The starting design is an antibody Fv with no well-defined position on its target, a DUF2922 domain-containing protein from Mahella. All structures here are modelled, and every effect on binding is predicted from those models rather than measured.

Target sequence: MENVLELLFENAAGRAFRITLNDPKPDLTPAQIQSAMALVLSNDIFDLEAGPYTISGANIITTDTTPIELA

Starting design: VH: EVQLVESGGGLVQPGGSLRLSCAASGFTFSDYSMHWVRQAPGKGLEWVASIIIVLDYESYADSVKGRFTISADTSKNTAYLQMNSLRAEDTAVYYCARALPIKSRRLRQPGVSALDYWGQGTLVTVSS VL: DIQMTQSPSSLSASVGDRVTITCRASQSIDDDLAWYQQKPGKAPKLLIYSASSLQSGVPSRFSGSRSGTDFTLTISSLQPEDFATYYCQQYDSSPYTFGQGTKVEIK

Computed backbone of the complex, before any changes:
């Protein structure tokens, strides 16, 4: 089972920017996630074009792979 | 002027703990990722851990996962490496270095750039 | 994990020689390759980033190039201060692995 945290941002024109974080800490709270996303925007650490961006959401994506045994 | 100064190295017994510090100055600390890279005596460089500070996103080499913890304190402009359950093979000079976070094109993950500034290193010796 | 295979492990050269060091990635890393120089008792120093971009303050005799997953550091005319150990590093994905190093010695 694999977990990925997806952070979603968009600009006024609806252009999306996404960041995925592998193996996120299991005890992350929505408040911690929102604070980190706010810092990404306030520090402009990814130098995004066509700004400014705002937070549009966050998701946990869970992937579970069950191997099928073949003869 | 960019400066990174490591401290906290020393002699420790196997199974012991140490905390390394990397004091940063001359740049906006929170804009960067901080890295620990080690070099055993007479050996090459081995990447150990990194933190993308603004995301609090930690990554570790398999050899230290579960034993070492990287952290950053933005109020002190300092990164740390907490090293627990130390083994003889952890004996090395430990360098801290910085890199800009970048958007990875391959996987929509945060990436890092090259390590453009390094500290002087601090020696950790794990021996009975 | 991405393996970085550096060659040669060591070489001997004279001042003025052209020196070529190679690094092969076990999979595609795009241009996310750096070269570092390390002198004995000193921290590594960044020479080349993004496979071919020269770091500020680094002499123009250093250059980098890429062909697929093969990367090359070239020193066009070796100087006395260039005797050192050189490392490549990929920073495409964690863990951000180094090559094993190439020691350049005085002939």
């Amino acid at each position: 089972m694999e977990n990925v945290l997806e952070l979603l941002f968009e600009n006024a024109a609806g252009r999306a920017f996404r960041i995925t974080l592998n193996d996120p800490k299991p005890d992350l709270t929505p408040a911690q996630i929102q604070s980190a996303m706010a810092l990404v925007l306030s520090n402009d650490i990814f130098d995004l074009e066509a700004g400014p961006y705002t937070i549009s959401g966050a998701n946990i994506i869970t992937t579970d792979t069950t191997p099928i045994e073949l003869a | 002027e960019v400066q990174l100064v490591e401290s906290g190295g020393g002699l420790v017994q196997p199974g012991g703990s140490l905390r390394l510090s990397c004091a940063a100055s001359g740049f906006t600390f929170s804009d960067y990722s901080m890295h620990w890279v080690r070099q055993a005596p007479g050996k090459g460089l081995e990447w150990v851990a990194s933190i993308i500070i603004v995301l609090d996103y930690e990554s570790y080499a398999d050899s230290v996962k579960g034993r070492f913890t990287i952290s950053a304190d933005t109020s002190k402009n300092t990164a740390y490496l907490q090293m627990n359950s130390l083994r003889a093979e952890d004996t090395a000079v430990y360098y801290c270095a910085r890199a800009l976070p970048i958007k990875s094109r391959r996987l929509r993950q945060p990436g890092v750039s090259a390590l453009d500034y390094w500290g002087q290193g601090t020696l950790v010796t794990v021996s009975s | 994990d991405i393996q970085m295979t550096q060659s040669p492990s060591s070489l001997s050269a004279s001042v003025g020689d052209r020196v070529t060091i190679t690094c092969r990635a076990s999979q595609s890393i795009d241009d996310d390759l750096a070269w570092y120089q390390q002198k004995p008792g000193k921290a590594p120093k960044l020479l080349i980033y993004s496979a071919s971009s020269l770091q500020s303050g680094v002499p123009s005799r250093f250059s980098g190039s890429r062909s697929g997953t093969d990367f090359t550091l070239t020193i066009s005319s070796l100087q006395p201060e260039d005797f050192a150990t050189y490392y490549c590093q990929q920073y495409d994905s964690s863990p951000y692995t180094f090559g094993q190093g190439t020691k350049v010695e005085i002939k």

HC and LC denote the antibody's heavy and light chains, and residues without either label belong to the target. Numbering is sequential along each chain. Each round mutates the template, the best design so far, and is judged against it.

Round 1 tries HC Y57M/R108D, and predicted binding is reduced. The pair removes an aromatic ring from CDR-H2 and reverses a charge in CDR-H3. Neither design docks convincingly, so there are no reliable contacts to explain the drop.

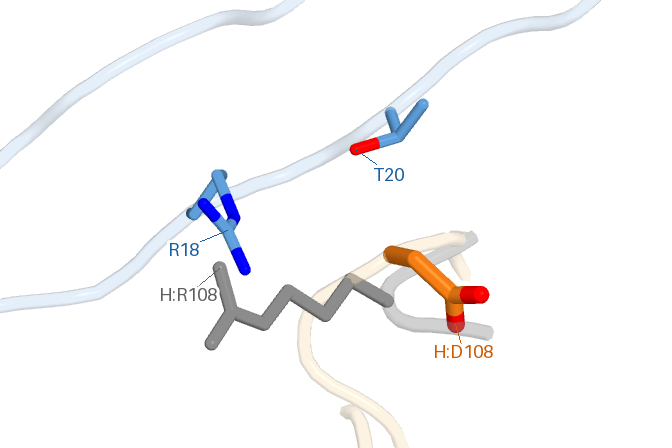
HC R108D with target R18 and T20; close-ups show the old side chain in gray, the new one in orange and target residues in blue. Only one of the repeated predictions is pictured each time, with dashes for its possible hydrogen bonds; the description keeps to bonds found in a majority of the models.

With HC D31T in round 2, predicted binding is essentially unchanged. Replacing this CDR-H1 acid with a small, neutral threonine leaves the antibody's placement uncertain, and the starting design remains the template.

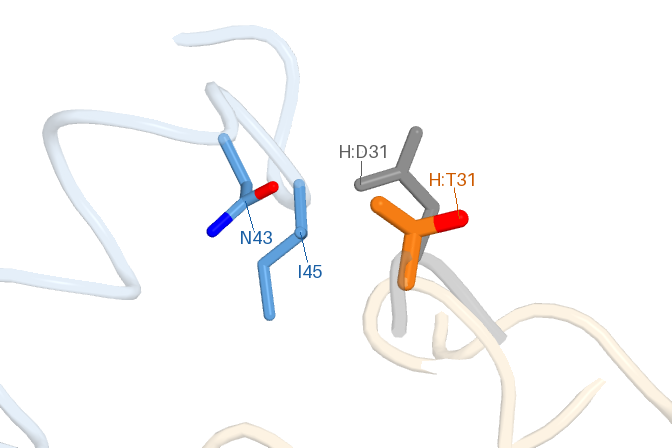
HC D31T with target N43 and I45.

Round 3 brings HC K103Y, which comes out far ahead in the prediction. The antibody now settles into a definite position, with the CDR-H3 tyrosine lying against target F17, R18, I19 and F46 and hydrogen bonding to the R18 backbone. An aromatic ring probably suits this largely hydrophobic patch better than a flexible, charged lysine. This variant becomes the template.

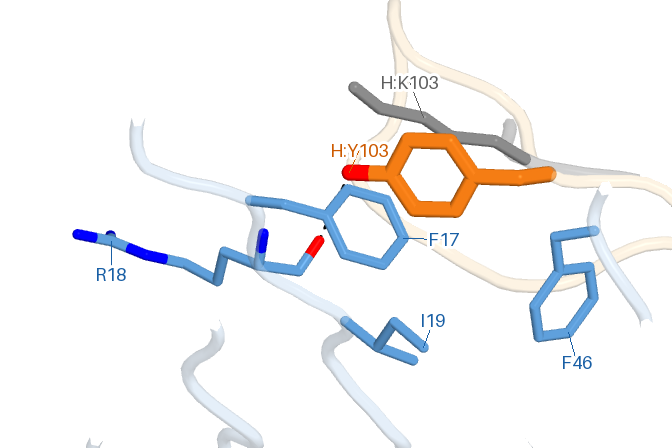
HC K103Y with target F17, R18, I19 and F46.

In round 4, HC D31Y/L55S is far inferior by the score. In the template, HC D31 hydrogen bonds to target N43 and HC L55, in CDR-H2, rests on V40. With both of these helix contacts altered, the antibody no longer has a dependable placement. Either mutation could be responsible.

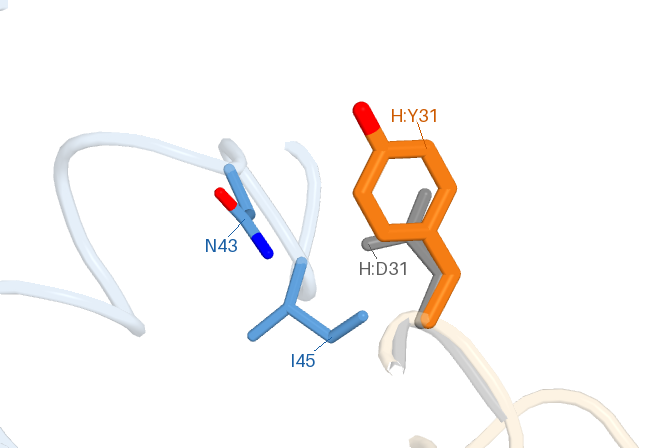
HC D31Y, with the variant laid onto the template's pose, beside target N43 and I45.

Round 5 tests HC I102V and leaves predicted binding about the same. This CDR-H3 residue only grazes target F46 before and after, so there is probably little to lose by trimming one carbon. The template keeps isoleucine.

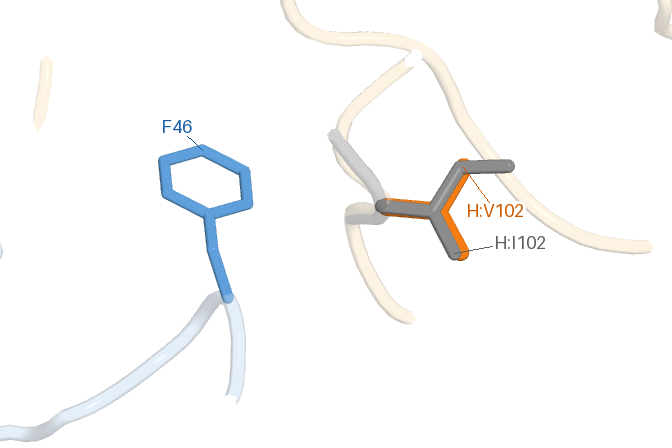
HC I102V with target F46.

HC D31I/Y57F, in round 6, sharply reduces predicted binding, and the docking becomes uncertain again. Isoleucine cannot reproduce the hydrogen bond from HC D31 to target N43. HC Y57 had rested on L21 and bonded to the N22 backbone through a hydroxyl that phenylalanine lacks. These polar links may help locate the antibody, though the pair does not separate their contributions.

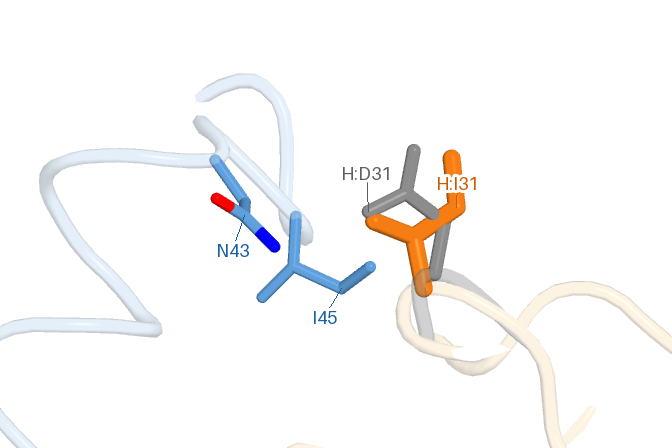
HC D31I, with the variant laid onto the template's pose, beside target N43 and I45.

Round 7's HC V54M comes out behind in the prediction. The CDR-H2 valine touches target L39, V40 and I45, whereas methionine meets L39, N43 and F46. Elsewhere, HC L55 loses V40 and HC P110 loses F46, while HC R105 gains a salt bridge to E49 and a hydrogen bond to the D47 backbone. This mixed exchange offers no clear cause for the decline.

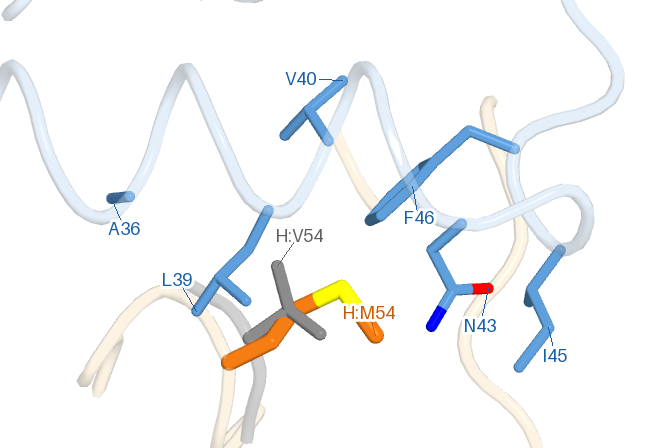
HC V54M with target A36, L39, V40, N43, I45 and F46.

Round 8 combines HC V54Y/D56Y, with predicted binding roughly unchanged. HC Y54 still reaches target L39 and V40, while HC Y56 trades the aspartate's salt bridge to K25 for contact with L28 and Q32. HC L55 and HC P110 lose the same contacts as in round 7, and CDR-H3 gains hydrogen bonds to T20 and the F46 backbone. Gains and losses may cancel, and neither mutation is kept.

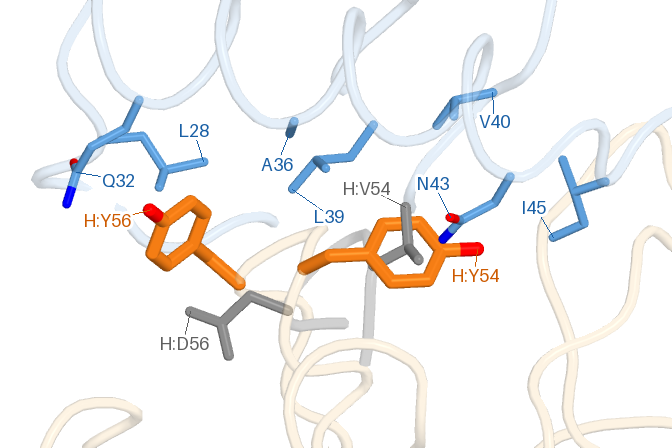
HC V54Y/D56Y with target residues including L28, Q32, L39 and V40.

In round 9, HC E58G is about level by the score. Glycine gives up the CDR-H2 glutamate's packing and salt bridge with target K25, while HC Y57 picks up contact with N22. The bridge may be worth little, as is common when water competes for the charges. The template stays as it is.

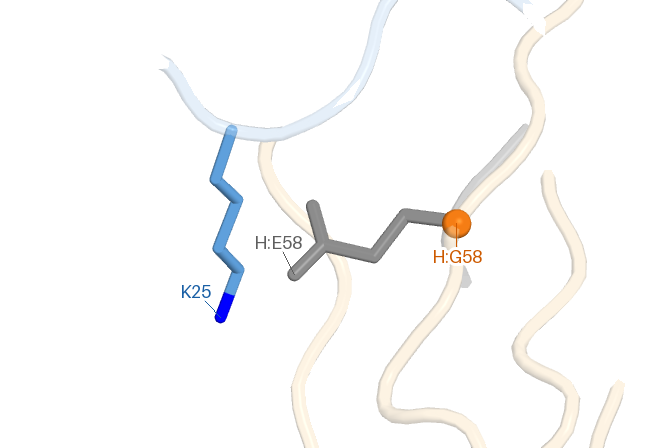
HC E58G with target K25.

Round 10 introduces HC R108M/P110L in CDR-H3, and predicted binding is greatly improved. HC R108 had placed a positive charge near target R18; methionine removes it while keeping the main-chain hydrogen bonds to T20. HC P110 had leaned on I19, L21 and F46, whereas leucine forms its own backbone bond with T20. Unlike proline, leucine has a backbone NH to offer a target strand.

The antibody also shifts, bringing HC D31 onto L39 and HC V54 onto S35 and A36, while HC L55 leaves V40 and HC Y103 loses its bond to R18. Less repulsion and better strand pairing are both plausible reasons for the gain, but neither mutation can take the credit alone. Both enter the template.

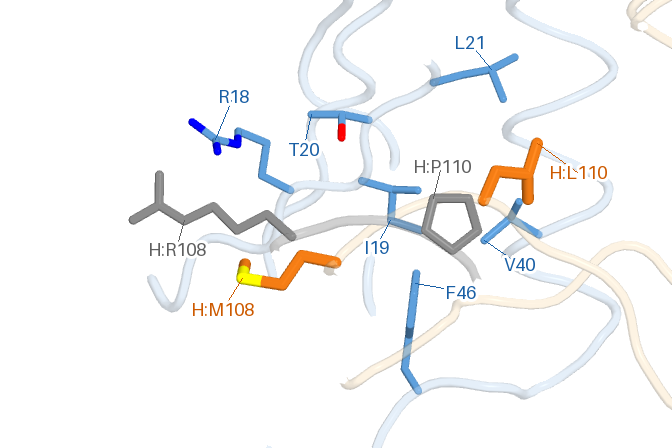
HC R108M/P110L with target R18, I19, T20, L21, V40 and F46.

HC L55F/Y57K falls far behind in the prediction in round 11. Phenylalanine keeps the leucine's contacts with target L5 and A36 but exchanges L28 for L21. Lysine retains the tyrosine's L21 contact and N22 backbone bond but loses P24. HC V54 also loses S35, and HC P101 its bond to N43. A bulkier ring or a new charge beside hydrophobic residues could each disturb the fit.

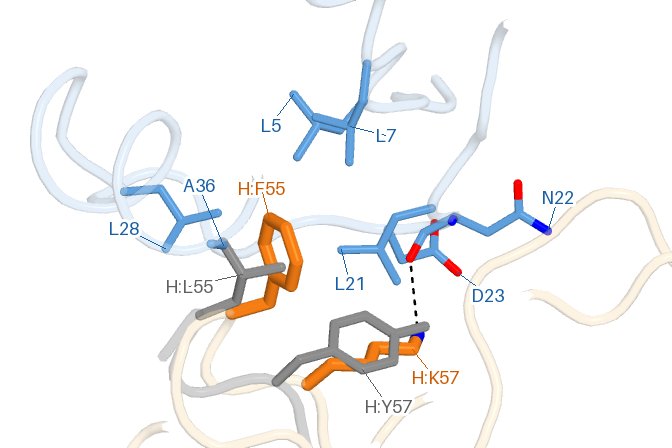
HC L55F/Y57K with target residues including L5, L21, N22, L28 and A36.

Round 12 tries HC M108I/L110N, which is far inferior by the score. The antibody shifts and both positions lose their backbone bonds to target T20. Isoleucine rests on I19 instead, and asparagine only brushes L21. The lost strand pairing is a likely cause, whichever mutation triggers it.

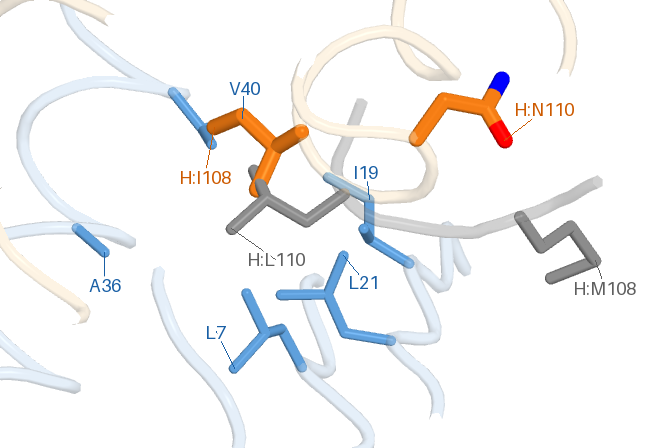
HC M108I/L110N, with the template laid onto the new pose, beside target L7, I19, L21, A36 and V40.

After HC I102Y in round 13, predicted binding is effectively unchanged. Both side chains sit against target I45, and the ring finds no new partner. Together with round 5, this suggests a tolerant position. Isoleucine stays.

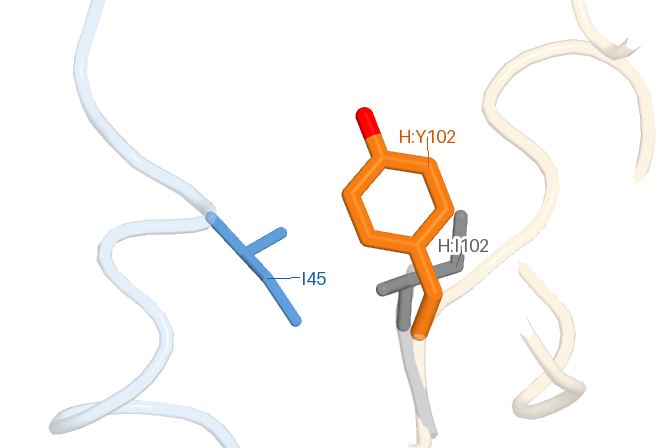
HC I102Y with target I45.

Round 14 makes the swap HC L110I, and predicted binding is reduced. Isoleucine preserves the backbone bond to target T20 and even adds contact with L7, so the contacts do not explain the result. Branching nearer the backbone may fit less comfortably here.

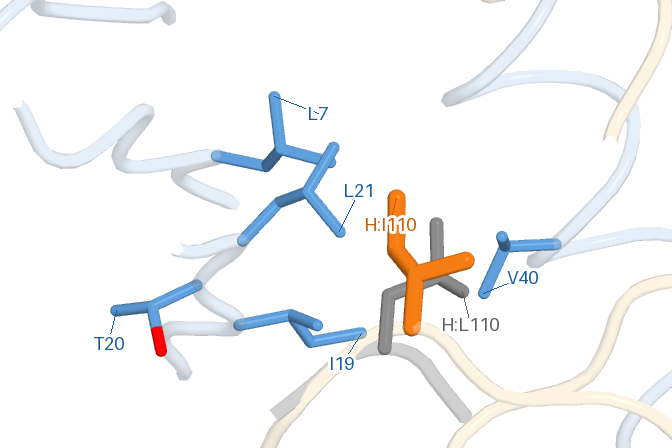
HC L110I with target L7, I19, T20, L21 and V40.

In round 15, the reversion HC Y103K comes out behind in the prediction. Tyrosine covers target F17, I19 and I45, while lysine finds no lasting partner. Other contacts rearrange: HC D31 regains its bond to N43, for example, and HC E58 loses its bridge to K25. As in round 3, the patch appears to prefer a ring.

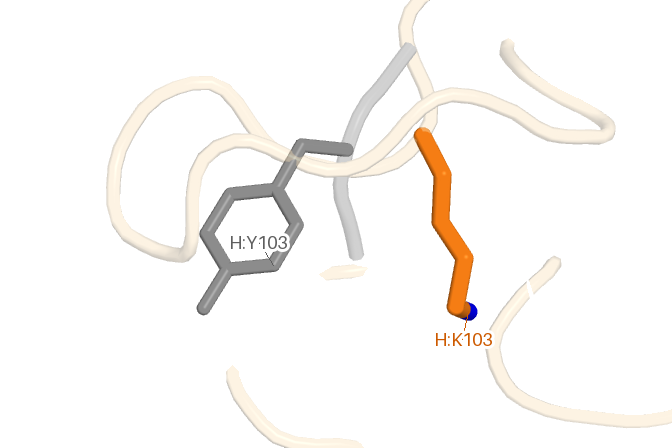
HC Y103K, with the template laid onto the new pose and no target residue near enough to draw.

Round 16's HC P101I is superior by the score. This CDR-H3 position makes a backbone hydrogen bond to target N43 with either residue, and the differences appear in CDR-H2. HC V54 gains a backbone bond to Q32 and HC L55 settles against it too, while HC V54 releases S35 and L39 and HC E58 loses its packing against K25. Removing proline's constraint may let the loops seat better. The mutation joins the template.

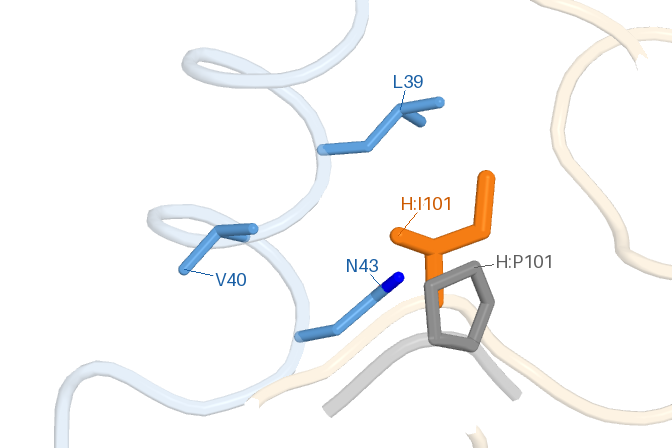
HC P101I with target L39, V40 and N43.

Round 17 tests HC Y103F, and predicted binding is about unchanged. The ring stays on target F17 and I19 and exchanges D44 for F46, while HC I102 also loses D44. The hydroxyl seems dispensable, but the template retains tyrosine.

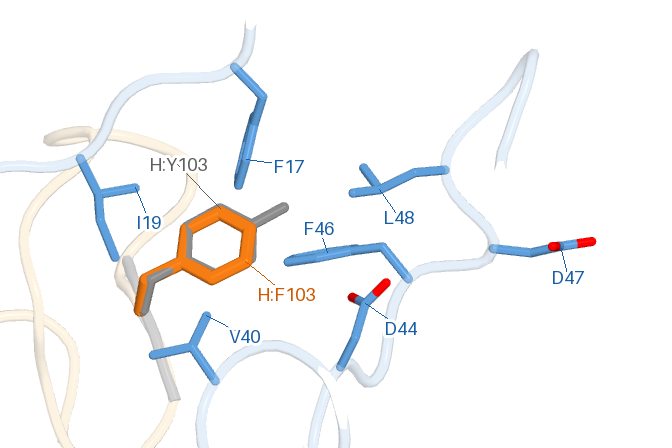
HC Y103F with target residues including F17, I19, D44 and F46.

The best design overall is the round 16 template, carrying HC P101I/K103Y/R108M/P110L. Its predicted binding is greatly improved over the start, and its modelled interface is well defined.

Final design: VH: EVQLVESGGGLVQPGGSLRLSCAASGFTFSDYSMHWVRQAPGKGLEWVASIIIVLDYESYADSVKGRFTISADTSKNTAYLQMNSLRAEDTAVYYCARALIIYSRRLMQLGVSALDYWGQGTLVTVSS VL: DIQMTQSPSSLSASVGDRVTITCRASQSIDDDLAWYQQKPGKAPKLLIYSASSLQSGVPSRFSGSRSGTDFTLTISSLQPEDFATYYCQQYDSSPYTFGQGTKVEIK

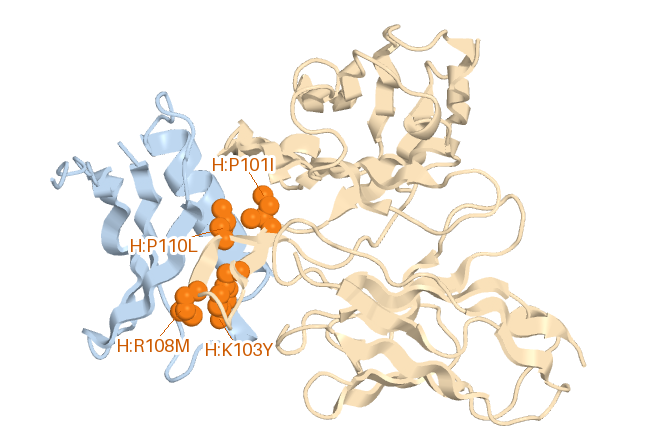
The whole final complex, with the target in pale blue, the binder in pale orange and side chains that differ from the start as orange spheres.

For this target, the predictions favor an interface carried by CDR-H3 and CDR-H2, with no LC contacts in the final model. HC 103 wants an aromatic ring, tyrosine or phenylalanine, over target F17 and I19. HC 108 and HC 110 do best as methionine and leucine, uncharged residues whose backbones pair with T20 while they cover F17 and L21. Near N43, isoleucine is preferred to proline at HC 101.

In CDR-H2, the favored arrangement keeps HC V54 and HC L55 as aliphatic contacts on the helix around Q32 and A36, with HC Y57 lying on L21 and P24 and bonding to the N22 backbone. HC 58 and HC 102 appear more forgiving.

The predictions argue against lysine at HC 103, methionine at HC 54, isoleucine at HC 110 and changes that break the pairing with T20. On the less certain evidence of paired mutations, they also discourage a positive charge beside target R18, a bulky replacement for HC D31, and giving up HC L55 or HC Y57.